The target is a phosphatase PAP2 family protein: MEWLLQADLAVTGWINTHLHTALLDAVLPFVTTLGDNGFIWILFTVCLLLFKRTRRWGMVCGIALLTGYLTGEVFLKNLVARARPFTHLEGFQLLIPEPAGFSFPSGHSASSFAGATSLFFMNHRNGWWAYPLAGLIAFSRVYLSVHFVTDITAGILLGVASAFFARWLCDRYLARTP

The starting antibody Fv, numbered sequentially along each chain: VH: QVQLQQSRAELARPGASVKMSCKASGYTSPRYYVQWVKQRPGQALEWIGYISPYKGKTKNNQKFKDKATLTADKSSSTAYMQLSSLTSDDSAVYYCARSQYLEGYWGQGTTLTVSS VL: DIVLTQSPAILSVTPGDSVSLSCRASQSVSSKLHWYQQRSHESPRLLITYASNSLSGIPSRFSGNGSGTDFTLNINSVETEDFGMYFCQQSLDGTRTFGGGTKLEIK

Computed backbone of the complex, before any changes:
Amino acid sequence: MEWLLQADLAVTGWINTHLHTALLDAVLPFVTTLGDNGFIWILFTVCLLLFKRTRRWGMVCGIALLTGYLTGEVFLKNLVARARPFTHLEGFQLLIPEPAGFSFPSGHSASSFAGATSLFFMNHRNGWWAYPLAGLIAFSRVYLSVHFVTDITAGILLGVASAFFARWLCDRYLARTP
Amino acid sequence: QVQLQQSRAELARPGASVKMSCKASGYTSPRYYVQWVKQRPGQALEWIGYISPYKGKTKNNQKFKDKATLTADKSSSTAYMQLSSLTSDDSAVYYCARSQYLEGYWGQGTTLTVSS
Amino acid sequence: DIVLTQSPAILSVTPGDSVSLSCRASQSVSSKLHWYQQRSHESPRLLITYASNSLSGIPSRFSGNGSGTDFTLNINSVETEDFGMYFCQQSLDGTRTFGGGTKLEIK
Repeated sequence: MEWLLQADLAVTGWINTHLHTALLDAVLPFVTTLGDNGFIWILFTVCLLLFKRTRRWGMVCGIALLTGYLTGEVFLKNLVARARPFTHLEGFQLLIPEPAGFSFPSGHSASSFAGATSLFFMNHRNGWWAYPLAGLIAFSRVYLSVHFVTDITAGILLGVASAFFARWLCDRYLARTP
Repeated sequence: QVQLQQSRAELARPGASVKMSCKASGYTSPRYYVQWVKQRPGQALEWIGYISPYKGKTKNNQKFKDKATLTADKSSSTAYMQLSSLTSDDSAVYYCARSQYLEGYWGQGTTLTVSS
Repeated sequence: DIVLTQSPAILSVTPGDSVSLSCRASQSVSSKLHWYQQRSHESPRLLITYASNSLSGIPSRFSGNGSGTDFTLNINSVETEDFGMYFCQQSLDGTRTFGGGTKLEIK
């Protein structure tokens, strides 16, 4: 356990001292705002729910986001209560406002992969753009030193699992549409 | 392997200005602040302020607001502090310091002597 | 301004003893308190960040704890190179202040 934390700190430290450019410093704070409170993925959910043809997948996505939120933000963050990477760094300048709350798991990662996986279930061609977007949102959190790599990994797993659960739930309890 | 090299000791007259430098040898991330600290002989450390090389943002101790001006040259990895309107109370050793990664670096100090 | 009061001002010990240095803040600084060592005629050296996080290369005999207003630096089994001045420093609102220091000296 302790060596895993040291490895997480080492990776986070390496990124914040070596892997930076003016372009990424400008772009990634904007990219990360797309995942604030699940914004972009809730927007897709609402759009899918508005049309009969896509409503089932809007329900899958909505349930996936809700499941990931309840498990991650409500349960796991408060249970694990992990301090964020930047609290180990004296004199470090954050590029975004200091996020409130705990580190594990990453909510941006969970919501992004829940949304992307749900859109992939609807049409596999969505994987081409949805997963890169989700990945970029997730990476922005490590780049900005607000989450550890293990927080992101757990978020990804939670998000994908939430999407599968949501699909299973919809398949089991909702009438199929021909 | 970062080392902070500060400029040579300065001798100045009351009322003059001096400009000290703090150059990093090795890679330094602009996302870490450079701090300046004053220490009179036998006394505790006194924080002067910091500068962010990334955007040039500064924050000063109110005591030094009109005394010390902090600047940085990102391309040369050098931070500067200019002390103005010197008095004998400004005679001290001045340190620059920065953290990077899980490490802390301090310069060797620049001794300023103000005498008439 | 946040005032940091360090106690004791002087601590005389024999190598091998374990000691605790105290730093009390005039208001809560949460966990934003840092510890420095300064040996005679040397630049200060950062030991501990955020009350308890040791930096690279700091011997394991140094540890810190505390939050809010009361903080402690512990040195288990003091070695001869540990004698010198120790300062706490807070960083709560971007401004920094240092404590007056504790001198660790040989008995």

All structures and binding effects described here come from computation rather than experiment.

## VL Lys32

What happens when VL K32R exchanges one positive side chain for another?

Predicted binding is much weaker. VL Lys32 only grazes target Glu98, and the mutant cannot be placed reliably on the target, so the contacts leave the loss unexplained. The starting design remains the running best.

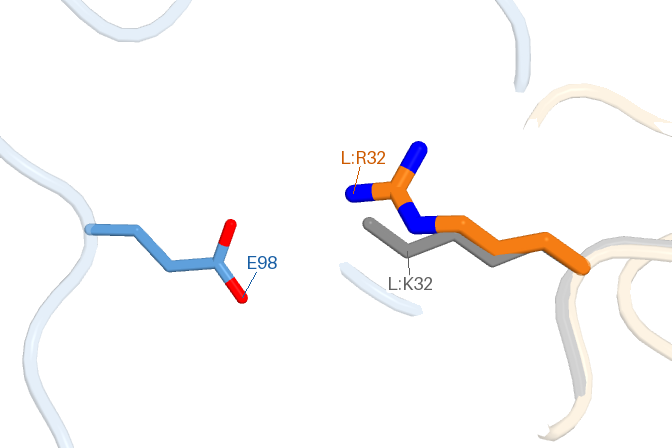
VL K32R is overlaid on the earlier pose near target Glu98, with the old side chain gray, the new one orange and the target's residues blue. Throughout, dashed lines are the polar contacts of just the one model drawn; only those that persist from model to model count as bonds in the text.

## VL Tyr50

How does VL Y50L fare in CDR-L2?

It comes out behind in the prediction and is dropped. VL Tyr50 rests against target Thr87, whereas the mutant's binding position is uncertain. Perhaps a flat ring covers this surface better than a branched leucine.

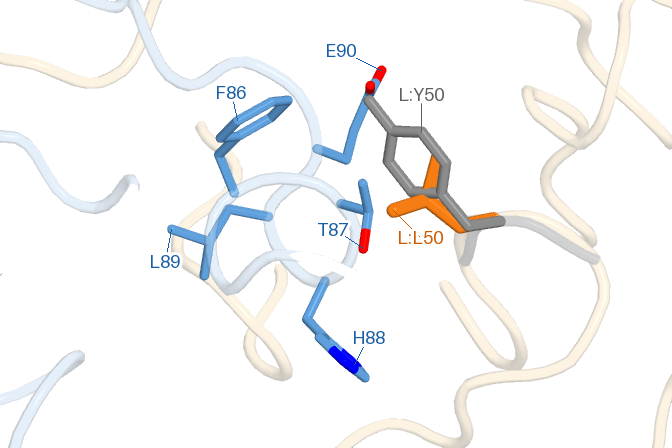
VL Y50L is overlaid on the earlier pose beside target Thr87, His88 and Leu89.

## VH Tyr32 and Leu102

What follows from shrinking two side chains with VH Y32S+L102G?

Computed binding goes up sharply, making this the running best. VH Tyr32 gives up a hydrogen bond to target Asn16 and packing against Phe92, while VH position 102 only brushes target His88 and Leu89 before and after.

The gains appear at VH Tyr101, which now meets target Pro85 and Phe92 and hydrogen-bonds to Ser145. Smaller neighbors may let that ring settle in, though neither change can be credited alone.

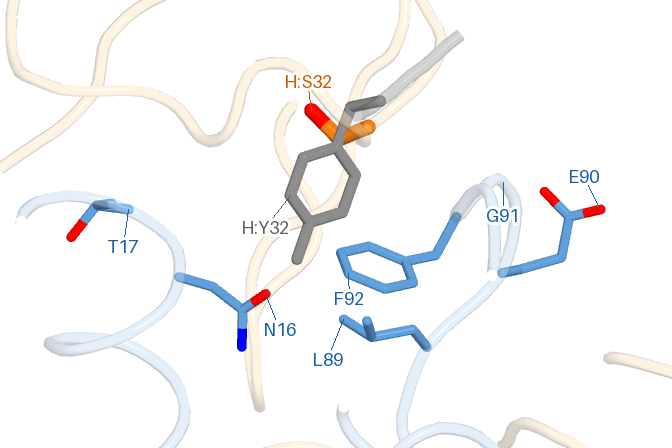
VH Y32S is shown with target residues including Asn16, Gly91 and Phe92.

## VH Gln100

What does removing a CDR-H3 side chain with VH Q100G do?

Predicted affinity is higher, and the change is kept. Neither residue makes much contact itself. Elsewhere, VH Ser99 gains packing against target Leu89, and VH Tyr54 against target Asp25 and Leu95, while VL Thr49 loses it against target His88. The benefit seems to be an indirect adjustment of the fit.

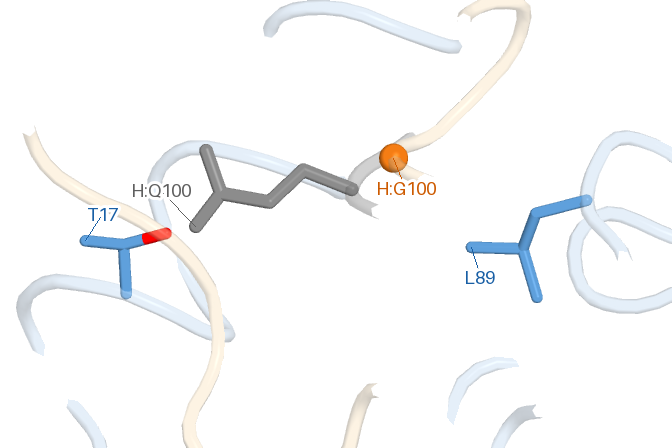
VH Q100G appears beside target Thr17 and Leu89.

## VH Pro30

How does a polar ring in CDR-H1, VH P30H, affect the design?

Computed binding goes down steeply, so proline stays. VH His30 keeps the packing against target His20 and adds hydrogen bonds to it and to Asp25. However, VH Tyr54 loses its packing against target Leu95, as does VH Ser99 against target Glu90. Proline's rigid backbone may hold a loop shape worth more than the added bonds.

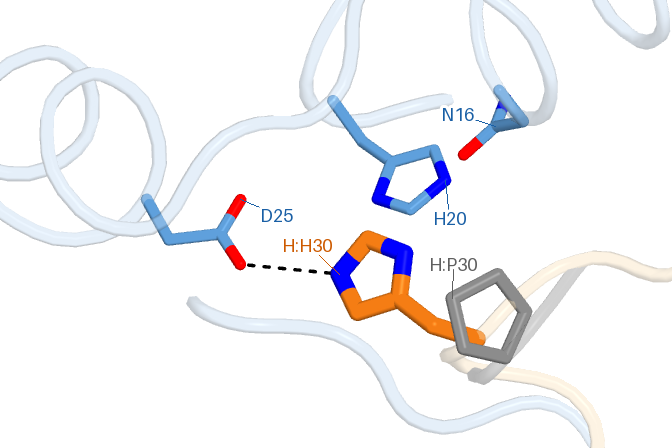
VH P30H is shown with target Asn16, His20 and Asp25.

## VH Ser99

VH S99T adds a methyl group; what is the effect?

Predicted binding is weaker, and serine is retained. Both residues lie against target Leu89 and Glu90 and hydrogen-bond to the Glu90 backbone, so the contacts do not explain the difference.

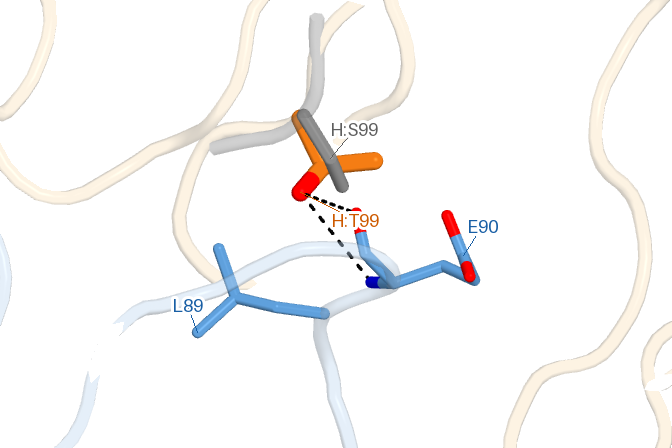
VH S99T appears next to target Leu89 and Glu90.

## Glutamate at VH 101

What happens when VH Y101E puts an acid in CDR-H3?

The mutant comes out far behind in the prediction and is discarded. VH Tyr101 fills a pocket formed by target Leu9, Thr12, Gly13, Asn16, Pro85, Leu89, Phe92 and Ser145. Glutamate keeps only the Gly13 contact, and the backbone hydrogen bond between VH Gly102 and target His88 disappears.

A charge probably suits this largely nonpolar pocket poorly. New contacts between VH Arg31 and target His20 do not compensate.

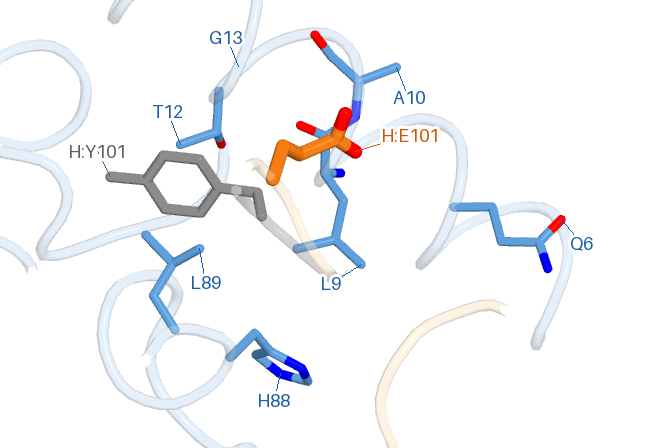
VH Y101E is shown among target residues including Leu9, Thr12, Gly13 and Leu89.

## Lysine at VH 101

How does the opposite charge, VH Y101K, compare with the running best?

Predicted affinity is far lower, so tyrosine stays. Lysine finds no lasting contact with the target, and the bond from VH Gly102 to target His88 is again lost. Since both charges fare badly, the likely problem is trading a ring for a flexible chain that prefers water.

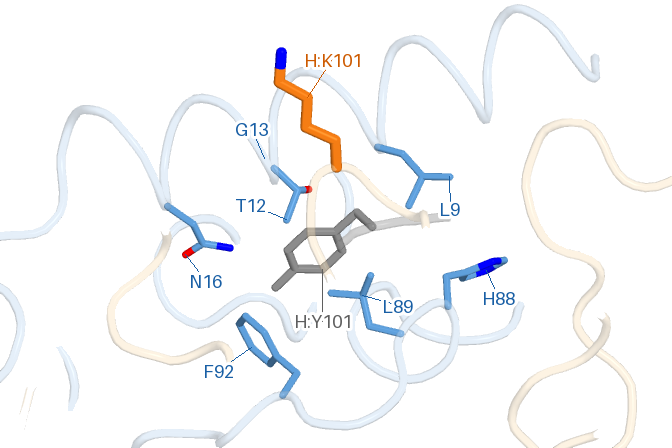
VH Y101K is shown with target residues including Leu9, Asn16, Leu89 and Phe92.

## VH Tyr33 and Ser52

What results from VH Y33S+S52Q, which shortens one side chain and lengthens another?

Computed binding goes down a long way, and neither change is kept. VH Tyr33 lies along target Gly91, Phe92 and Gln93, whereas serine offers only a hydrogen bond to the Gly91 backbone. VH Gln52 still bonds to target Gln93 and adds packing there, but VH Gln35 loses its bond to target Glu90. This pair alone cannot show which change is responsible.

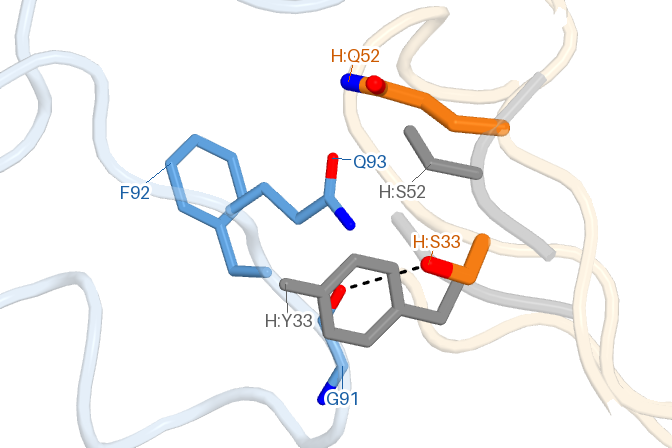
VH Y33S+S52Q appears alongside target Gly91, Phe92 and Gln93.

## Aspartate at VH 52

What does VH S52D do in CDR-H2?

It makes predicted binding much weaker and is set aside. VH Ser52 hydrogen-bonds to target Gln93, which aspartate hardly reaches. New polar contacts form elsewhere, including a salt bridge from VH Arg31 to target Asp25, but VH Tyr33 and Tyr54 lose packing against target Phe92 and Leu95, respectively. A small, neutral hydroxyl appears to suit this spot better.

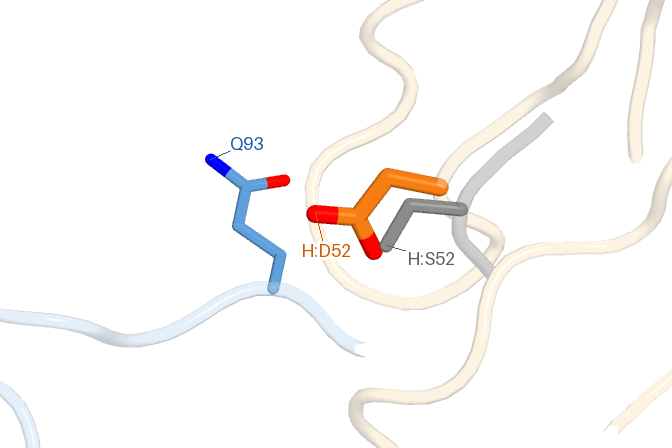
VH S52D is shown beside target Gln93.

## Serine at VH 33

How does VH Y33S fare by itself?

Predicted affinity is much lower, leaving the running best unchanged. Serine merely skims target Gly91, without tyrosine's packing or backbone pairing. The bonds from VH Gln35 to target Glu90 and from VH Gly102 to target His88 also vanish. This change is therefore enough for a large loss, perhaps because the ring steadies the fit along this stretch of the target.

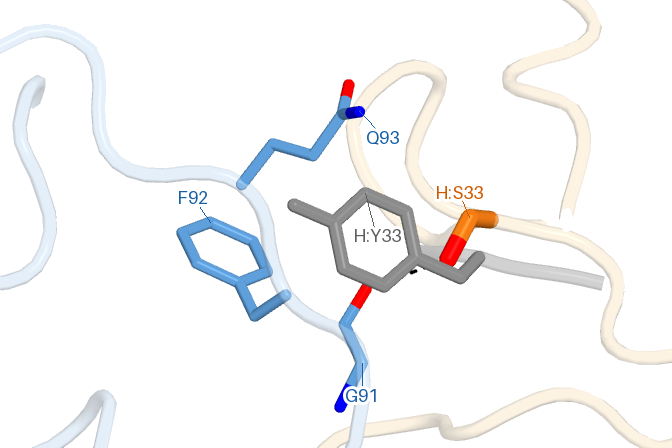
VH Y33S is shown with target Gly91, Phe92 and Gln93.

## Phenylalanine at VH 101

What happens when VH Y101F removes the tyrosine hydroxyl?

The mutant comes out ahead in the prediction and becomes the running best. Phenylalanine loses the hydrogen bond to target Ser145 but keeps all the pocket packing, and VH Arg31 gains packing against target Gln93. The hydroxyl's bond may not have repaid the cost of removing it from water.

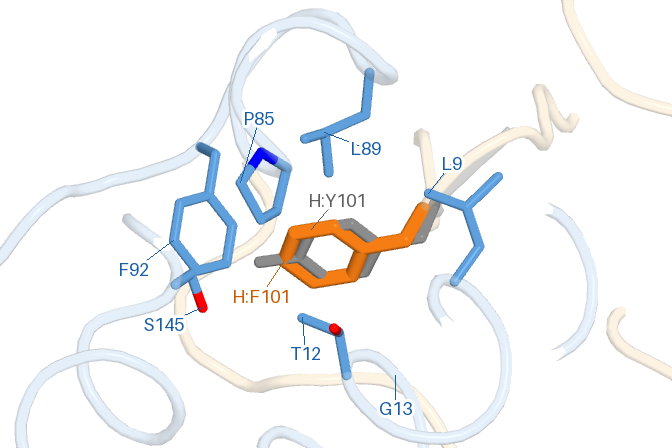
VH Y101F appears among target residues including Leu9, Pro85, Phe92 and Ser145.

## Phenylalanine at VH 33

What does the same substitution do in CDR-H1, as VH Y33F?

Computed binding is essentially unchanged, and tyrosine stays. Phenylalanine preserves the backbone hydrogen bond with target Gly91 and the packing along Gly91, Phe92 and Gln93. Together with the serine result, this suggests that the ring matters and the hydroxyl is optional.

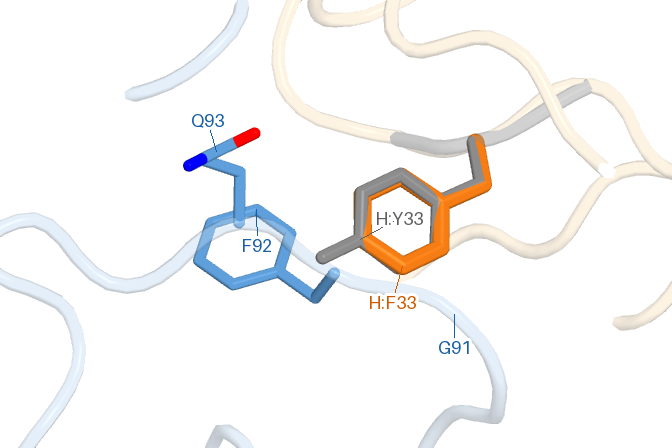
VH Y33F is shown beside target Gly91, Phe92 and Gln93.

## VH Gly100 and VL Leu92

How does the design respond to two larger side chains, VH G100Y + VL L92R?

It comes out about level in the prediction, so neither is carried forward. VH Tyr100 adds hydrogen bonds to target Gly13 and Thr17, and VL Gln89 gains one to target Glu90, but VH Ser29 loses its hold on target Asn16. VL position 92 has no stable target contact either way. Gains and losses may cancel, and there is evidently room for a large residue at VH 100.

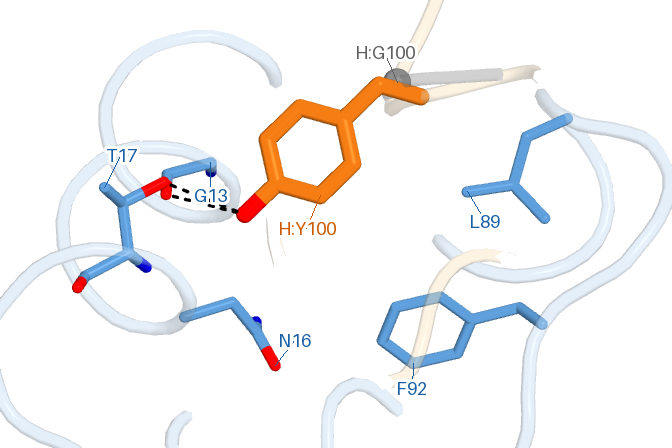
VH G100Y is shown with target residues including Gly13, Asn16 and Thr17.

## VH Ser99 and Phe101

What is the effect of two flexible side chains, VH S99R+F101M?

Predicted binding is far weaker, and the pair is dropped. With no reliable placement for the mutant, its contacts cannot be read. Arginine might crowd target Leu89 and Glu90, where serine fits, or methionine might fill the pocket less well than a ring; the two effects cannot be separated.

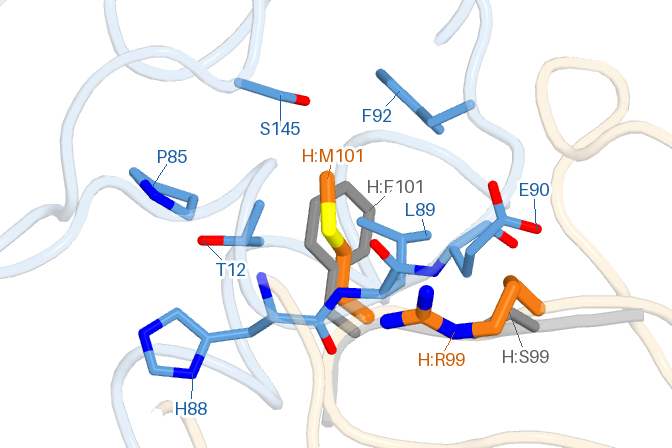
VH S99R+F101M is overlaid on the earlier pose near target Pro85, Leu89, Glu90 and Phe92.

## What the predictions favor

The best design overall carries VH Y32S+Q100G+Y101F+L102G, and its predicted binding is much stronger than the starting design's.

Its sequence is: VH: QVQLQQSRAELARPGASVKMSCKASGYTSPRSYVQWVKQRPGQALEWIGYISPYKGKTKNNQKFKDKATLTADKSSSTAYMQLSSLTSDDSAVYYCARSGFGEGYWGQGTTLTVSS VL: DIVLTQSPAILSVTPGDSVSLSCRASQSVSSKLHWYQQRSHESPRLLITYASNSLSGIPSRFSGNGSGTDFTLNINSVETEDFGMYFCQQSLDGTRTFGGGTKLEIK

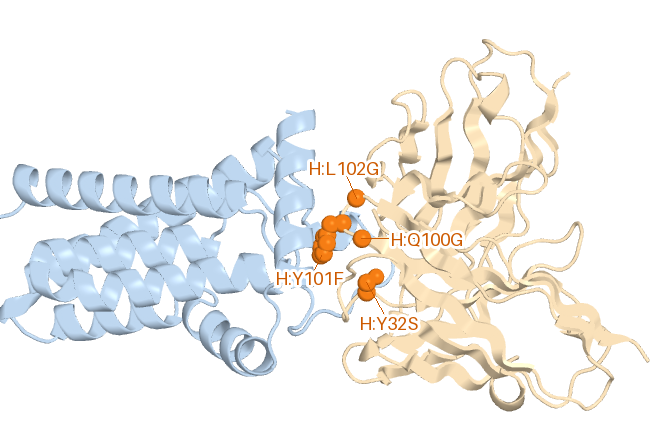
The final complex is shown with the target pale blue, the binder pale orange and the side chains that differ from the start as orange spheres.

The predictions favor an interface built on two aromatic rings. At VH 101, phenylalanine is the best residue tried in the pocket around target Leu9, Pro85, Leu89 and Phe92. At VH 33, either tyrosine or phenylalanine covers target Gly91 through Gln93.

Around these rings, they favor small residues at VH 32 and 102, tested only together, serine at VH 52 and 99, and proline at VH 30. Glycine is preferred to glutamine at VH 100, though tyrosine appears tolerated. VL Lys32, which ends up in a salt bridge with target Glu98, and VL Tyr50, against target Thr87, both outperform their replacements. The modelled interface also includes VH Arg31 pairing with the target Gln93 backbone and a salt bridge from VL Arg96 to target Glu90, although neither position is varied.

The predictions disfavor charge at VH 101, an acid at VH 52, extra bulk at VH 99, loss of either central ring, and new hydrogen bonds that come at the expense of packing in the core of the interface.